# A minibinder for a bacterial DUF4440 domain-containing protein

Target sequence: MFNCRVTAPISRAAFFCCLALLPLASACGRQEPADTRAADEATIRDLDAQWSKTAGTNDLEATVAYYADDAALLPPNAPIAVGKPAIRVIWASLLAPGVSVSWQVSKVEVARSSDLAYLIGVYELTQKDSQGKPITDSGKLVEVWKKQADGKWKAVADIFNSDLPLPAPVEKKK

Starting binder sequence: SEDERAERQFELAVRMGEPAFRFFLQIGKPLREEGMDTSAMDELREAVEAGEYASERARRLFRESMRAVNALFRRLREQ

The two are predicted to dock like this:
Amino acid sequence: MFNCRVTAPISRAAFFCCLALLPLASACGRQEPADTRAADEATIRDLDAQWSKTAGTNDLEATVAYYADDAALLPPNAPIAVGKPAIRVIWASLLAPGVSVSWQVSKVEVARSSDLAYLIGVYELTQKDSQGKPITDSGKLVEVWKKQADGKWKAVADIFNSDLPLPAPVEKKK
Amino acid sequence: SEDERAERQFELAVRMGEPAFRFFLQIGKPLREEGMDTSAMDELREAVEAGEYASERARRLFRESMRAVNALFRRLREQ
């Protein structure tokens, strides 16, 4: 029972050389990682445009899939939804019959580390009033994107708020 | 606390008028599908549709509705 003699000298030397070279090449060979920010920005812009298009098809599971598992959605006038199950509840209302939402990217900024980015955009949300007439709510959004361990970008935070003005405070004493 | 936040949100929604309740009330159907009691939210919807969203009844119903959403989100977070 002495199998290590058959392959051990060559396999151990090759194994050590491969293992030693991989960490050293990664750590020693570069002053800085390649700057991928322009490509990452284009990727995030494409993902976000696809996301808006997916939401427009009313595919709830595909829409929610853009979030990381531990993401937070911060809707107006409702509690923060943490995690995909709670985010799904919010999105079910955004994709309800008679409701439509779409958005457009204005800006994407990728961190130098190429693992975090923020996105600013604008949205339109159309709903129906009690008489069935369309009402459009326009506003702005911020998304934070994070590169996951598998290299895919996912939204980790998502907030939106309306451009509708607060009413004038003229009846406070009612 | 959750109730204090709900109170501030209600006061803002009353000042903004009926549209400010619309998004919140849309959560009712998904909330029911998750097994939550939506009776308070259904009553709030009726009050809002009748223009009675500034009443003390609407305030109580809004607070109860927010409690239900918060309870569901806590439950779902623990999954």

Nothing here is measured in an experiment: the structures and all effects on binding are computed predictions.

## Helix 2 of the binder

Q: In trial 1, is Pro30→His predicted to weaken or strengthen binding to the target?

A: Neither; predicted binding is steady. Position 30 lies in the binder's helix 2, where histidine restores the backbone NH that proline lacks and adds a polar ring. However, neither version can be placed on the target with confidence, so there are no contacts to compare. The template, meaning the best design so far and the one each mutation is made on, remains the starting sequence.

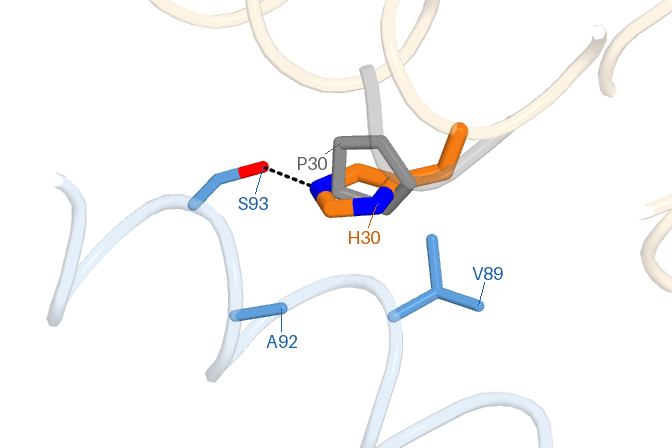
Binder Pro30→His, with the old side chain in gray, the new one in orange, and target residues Val89, Ala92 and Ser93 in blue. Only one of the repeated predictions is pictured each time, with dashes for its possible hydrogen bonds; the text goes by what most predictions agree on, which may be fewer bonds.

Q: If Arg22→Glu is adopted in trial 2, is it worth keeping for binding purposes?

A: Not especially; modelled binding barely changes. The mutation turns a positive side chain on helix 2 into a negative one. The arginine has no reliable placement to compare with, while Glu22 rests against the target's Asp129. Two acidic residues make an unpromising pair, which may be why the contact brings no advantage. The template keeps Arg22.

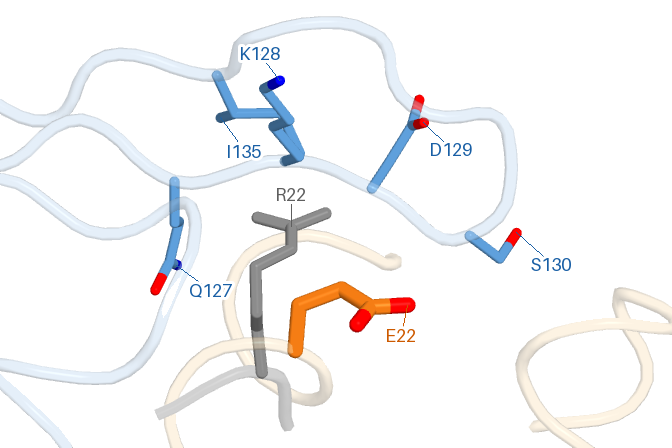
Binder Arg22→Glu, shown with target residues Gln127, Lys128, Asp129, Ser130 and Ile135.

Q: Does Ile27→Val, in trial 3, undermine the template's predicted binding?

A: Yes, it does. Valine keeps isoleucine's branched, hydrophobic character at this helix 2 position but is one carbon smaller. Lost reach is a possible cause, though with both designs uncertainly placed on the target, no contact confirms it. Ile27 stays.

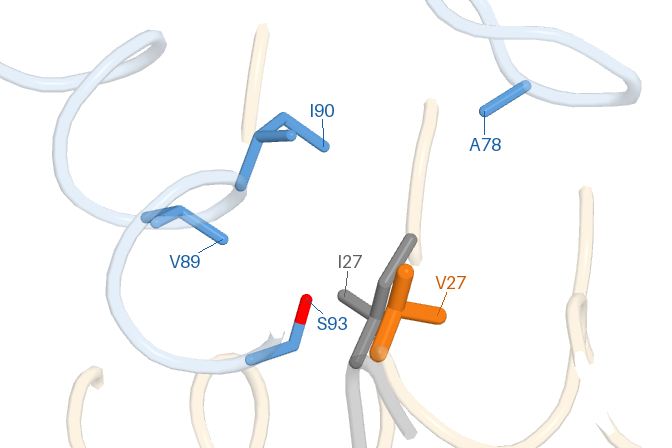
Binder Ile27→Val, shown with target residues Ala78, Val89, Ile90 and Ser93.

Q: In trial 4, would the binder be expected to bind better or worse after Phe23→Arg?

A: Better. With phenylalanine at this helix 2 position, the binder has no well-defined place on the target. With arginine it has one, in which Arg23 lies against the target's Val99 and forms a hydrogen bond with its Gln127, both on strands.

Arginine seems suited to this mixed surface because it offers two kinds of chemistry: a hydrocarbon stem that can cover a nonpolar neighbour, and a tip that donates hydrogen bonds. Phenylalanine can supply only the nonpolar part. This variant becomes the template.

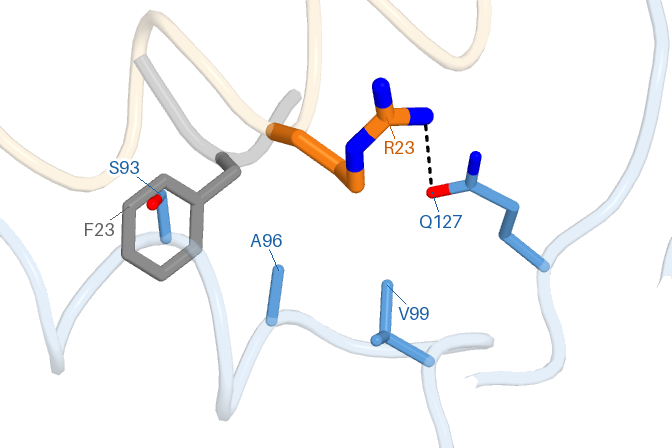
Binder Phe23→Arg, with the two designs superimposed beside target residues Ser93, Ala96, Val99 and Gln127.

Q: Does Pro30→Val, in trial 5, weaken or strengthen computed binding?

A: It weakens it. In the current template, Pro30 nestles against Arg88, Val89 and Ala92 on a target helix. Valine keeps the first two contacts but loses Ala92, and the binder's Arg15 comes away from the target's Val170.

There are gains as well: the binder's Glu33 and Glu34 form salt bridges with target Arg88, and Arg23 adds packing against target Gln127. These evidently do not compensate. Proline is usually unwelcome within a helix, but here its ring, or the local shape it imposes, may fit the target better than valine does. Pro30 is retained.

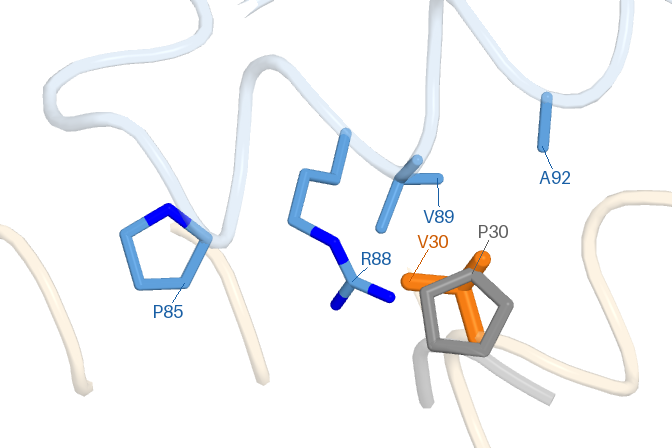
Binder Pro30→Val, shown with target residues Pro85, Arg88, Val89 and Ala92.

Q: Would Leu31→Arg, in trial 6, be worth keeping for the sake of binding?

A: No, predicted binding declines sharply. Leu31, on helix 2, only grazes the target's Val89, yet with arginine there the binder can no longer be placed reliably. So light a contact hardly explains so large a loss. A charge may be poorly tolerated beside this nonpolar spot, or the leucine may help hold the binder's own helices together. The template keeps Leu31.

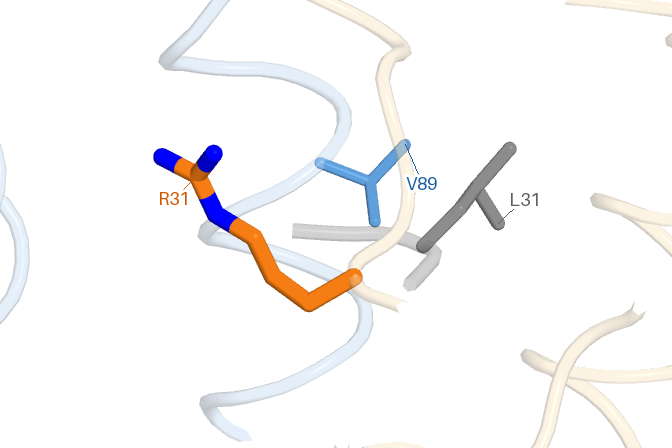
Binder Leu31→Arg, with the variant superimposed on the template beside target residue Val89.

## Helices 1 and 4 of the binder

Q: In trial 7, does Arg8→Phe undermine what the template already does well against the target?

A: Yes, modelled binding suffers. Neither side chain makes a lasting target contact from this position on helix 1, so the effect appears indirect. Elsewhere, the binder's Pro19 shifts from target Asp129 to Ile135, and Arg23 trades its packing on target Val99 for packing on Gln127. The binder's Gln26 picks up target Ser93, while Glu34 loses its packing on target Pro85.

Replacing a charged residue with an aromatic one may alter how the whole binder sits, although no single change in contacts clearly accounts for the result. Arg8 stays.

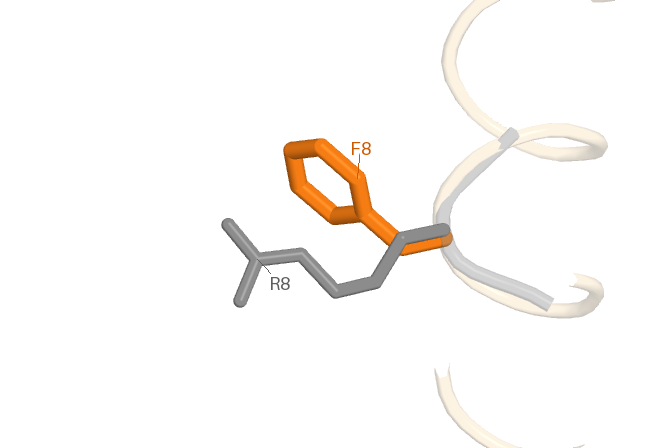
Binder Arg8→Phe, with the two designs superimposed and no target residue near enough to be drawn.

Q: Would the binder bind better or worse after Leu76→Ile, in trial 8?

A: Worse, according to the prediction. Both residues sit on helix 4 and press against the target's Pro85 and Ala86. The difference appears a turn away, where the binder's Phe73 loses contact with target Val89. Isoleucine is the same size as leucine but branches closer to the backbone, and bulk there may keep its neighbour from seating fully. The template is unchanged.

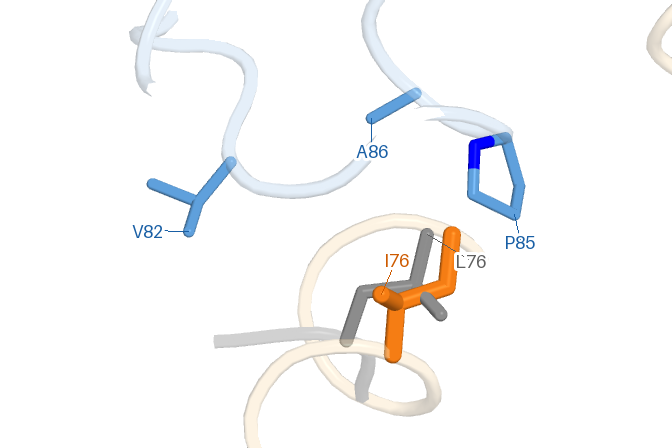
Binder Leu76→Ile, shown with target residues Val82, Pro85 and Ala86.

Q: In trial 9, is Arg5→Thr expected to weaken or strengthen binding?

A: It is expected to weaken it greatly. Arg5, on helix 1, has no persistent contact with the target, yet the threonine variant lacks any dependable binding position. The contacts do not explain this. Threonine favors helices less than arginine does, and the mutation also removes a charge, so either helix stability or electrostatics could be involved. Arg5 is retained.

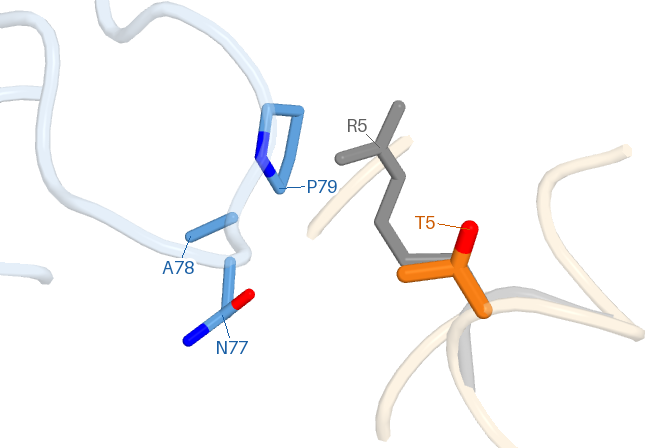
Binder Arg5→Thr, with the variant superimposed on the template beside target residues Asn77, Ala78 and Pro79.

Q: If Phe73→Pro is adopted in trial 10, does it earn its place?

A: No, computed binding falls steeply. From helix 4, Phe73 fits against a largely hydrophobic target patch formed by Pro79, Ile80 and Ala81 in a loop and Ala86, Val89 and Ile90 in the adjoining helix. With proline, the binder's placement becomes uncertain.

Proline cannot cover the surface that an aromatic ring does, and it may also distort helix 4. This trial cannot separate those two effects. The template keeps Phe73.

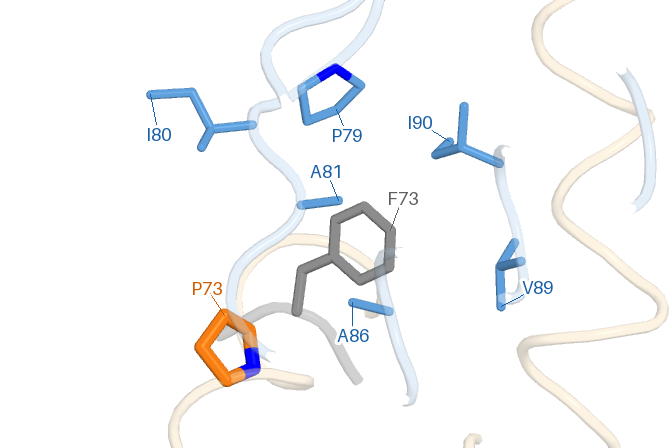
Binder Phe73→Pro, shown with target residues Pro79, Ile80, Ala81, Ala86, Val89 and Ile90.

Q: Does Leu76→Ala, in trial 11, undermine what the template does well?

A: No, it builds on it, with a large gain in predicted binding. Where leucine presses on the target's Pro85 and Ala86, alanine only brushes those residues and Val82. The new packing and hydrogen bonding appear over on helix 2: Pro19 makes a backbone hydrogen bond to target Gln127, Arg23 packs against that same glutamine, and Ile27 meets target Ser93. The binder's Arg15 gives up target Val170.

A reading that fits leucine, isoleucine and alanine alike is that bulk at position 76 props the binder away from its best fit, while a small side chain lets the rest settle. Alanine's strong preference for helices may help too. The template now carries Phe23→Arg/Leu76→Ala.

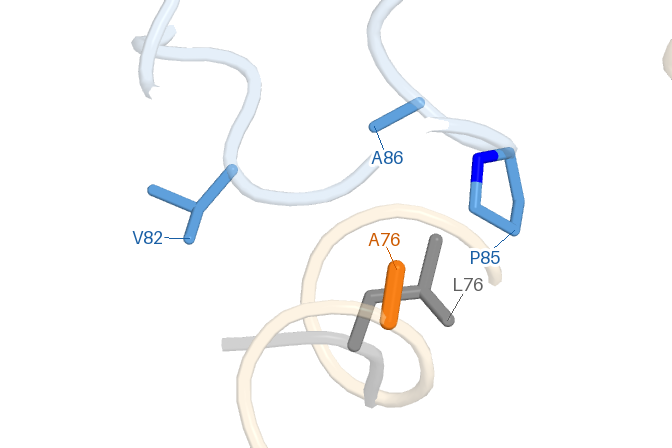
Binder Leu76→Ala, shown with target residues Val82, Pro85 and Ala86.

## The target-facing side of helix 2

Q: In trial 12, would the binder bind better or worse after Arg22→Lys?

A: Neither; binding is predicted to be similar. In this template, Arg22 donates a hydrogen bond to the backbone of the target's Lys128. Lysine keeps the positive charge but loses that bond and only skims target Gln127, while the binder's Pro30 slips off target Arg88. Together with the earlier glutamate result, this suggests that position 22 contributes little, even when it forms a hydrogen bond. The template keeps Arg22.

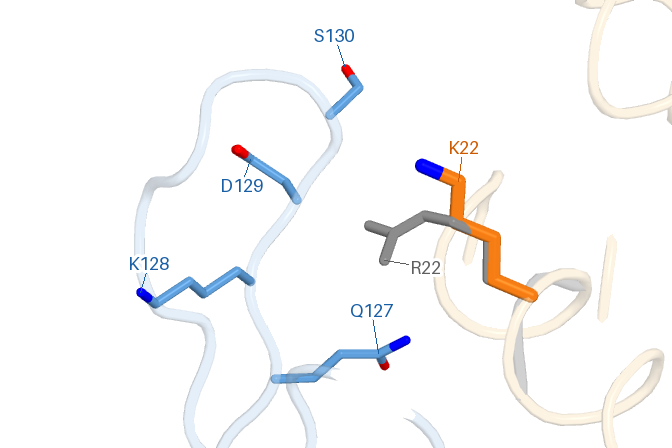
Binder Arg22→Lys, shown with target residues Gln127, Lys128, Asp129 and Ser130.

Q: Does Gln26→Ala, in trial 13, weaken or strengthen modelled binding?

A: It strengthens it. Gln26 lies against the target's Ala96 and Pro97, whereas alanine touches only Ala96, so added contact is not the explanation. Those nonpolar side chains offer no hydrogen-bonding partner for a glutamine amide. A methyl group may suit them better, with less flexibility to lose on binding, and may also steady the helix. Ala26 joins Arg23 and Ala76 in the template.

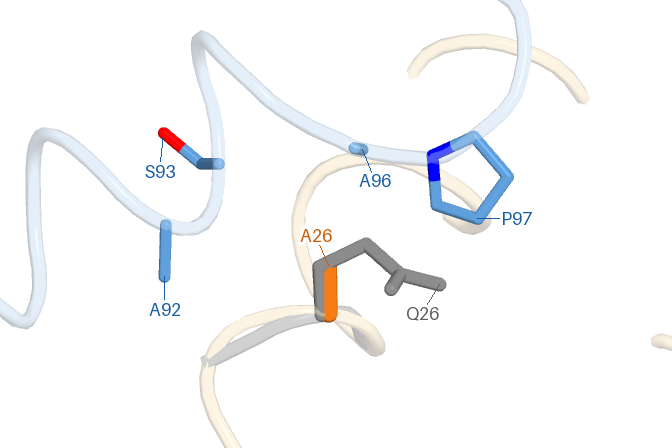
Binder Gln26→Ala, shown with target residues Ala92, Ser93, Ala96 and Pro97.

Q: Would Arg23→Tyr, in trial 14, be worth keeping for binding purposes?

A: No, predicted binding is far poorer with it. Tyrosine lies against the target's Ser93, Leu94 and Gln127, but has neither arginine's contact with Val99 nor its hydrogen bond to Gln127. The losses spread along helix 2, as the binder's Pro19, Ala26 and Ile27 lose their packing on target Gln127, Ala96 and Ser93, respectively.

Both aromatic residues seen at this position fare worse than arginine. The site seems to prefer a long, flexible hydrogen-bond donor, and a hydroxyl on a rigid ring is apparently no substitute. Arg23 stays.

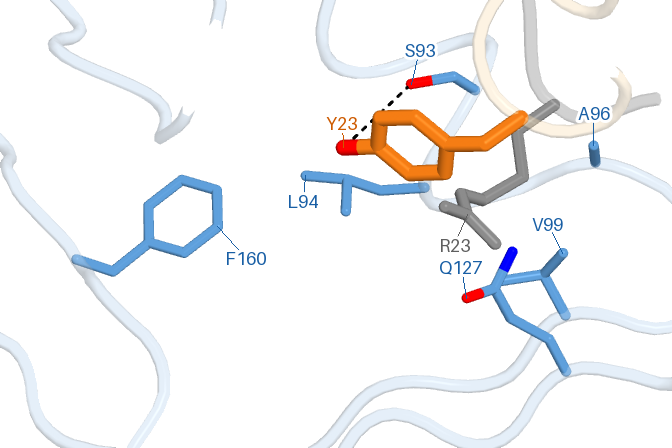
Binder Arg23→Tyr, shown with target residues Ser93, Leu94, Ala96, Val99, Gln127 and Phe160.

Q: In trial 15, does Leu31→Trp undermine the template's predicted hold on the target?

A: Yes, severely. Leu31 now sits against the target's Val89, and with tryptophan in its place no trustworthy arrangement of the complex emerges. Since tryptophan is largely hydrophobic, charge alone cannot explain the sensitivity of this position. Arginine and tryptophan are both larger than leucine, which points to limited room, either at the interface or within the binder. Leu31 is retained.

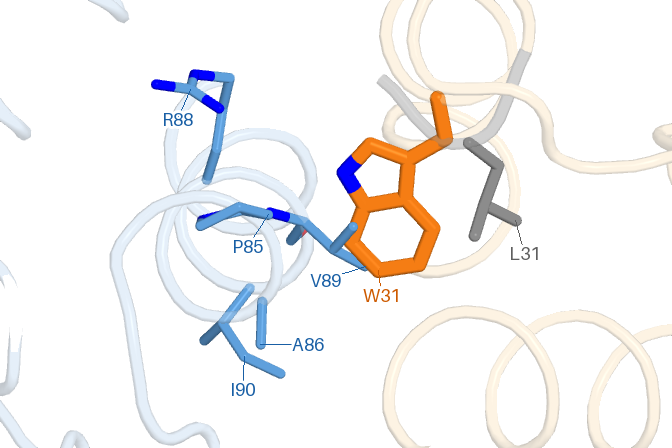
Binder Leu31→Trp, with the variant superimposed on the template beside target residues Pro85, Ala86, Arg88, Val89 and Ile90.

## The whole interface

The best design overall comes from trial 13. It carries Phe23→Arg/Gln26→Ala/Leu76→Ala and is predicted to bind far better than the starting design, through a confidently modelled interface.

Final binder sequence: SEDERAERQFELAVRMGEPAFRRFLAIGKPLREEGMDTSAMDELREAVEAGEYASERARRLFRESMRAVNALFRRAREQ

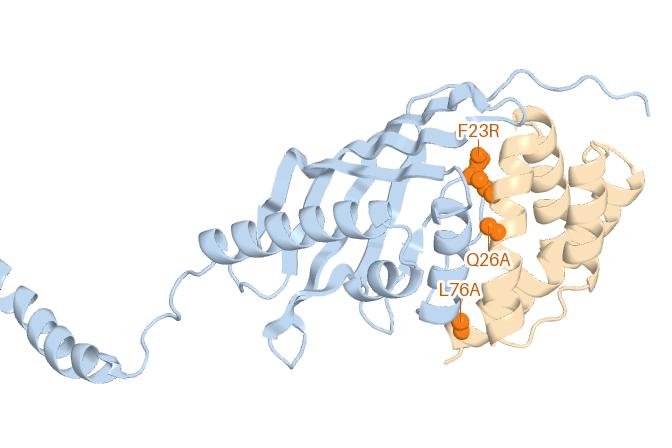
The whole complex, with the target in pale blue, the binder in pale orange, and the side chains of Phe23→Arg/Gln26→Ala/Leu76→Ala as orange spheres.

So what does this target want from a binder? The predictions favor nonpolar cover for the target helix around Val89 and the loop before it. The binder supplies an aromatic ring at Phe73, medium-sized aliphatic side chains at Ile27 and Leu31, and a compact Pro30. Around these, the binder's Met66, Leu72 and Arg77 meet target Pro79, Pro85 and Val82, respectively, and Glu34 forms a salt bridge with target Arg88. On helix 1, Gln9 and Arg15 make hydrogen bonds to the target backbone at Asn77 and Pro167, while Leu12 and Met16 pack alongside. No trial mutates these surrounding residues, so their individual worth is unknown.

At the target's Val99 and Gln127, the predictions favor arginine at binder position 23, which both packs and donates a hydrogen bond, supported by Pro19. At binder positions 26 and 76 they favor alanine, even though larger residues touch more of the target. Position 22 tolerates each of the charged residues tried.

The predictions argue against aromatic rings at binder position 23, valine at 27 or 30, oversized side chains at 31, proline at 73 and bulk at 76. They also favor keeping the binder's Arg5 and Arg8, where the replacements tried lower predicted binding even though neither arginine holds a steady contact with the target.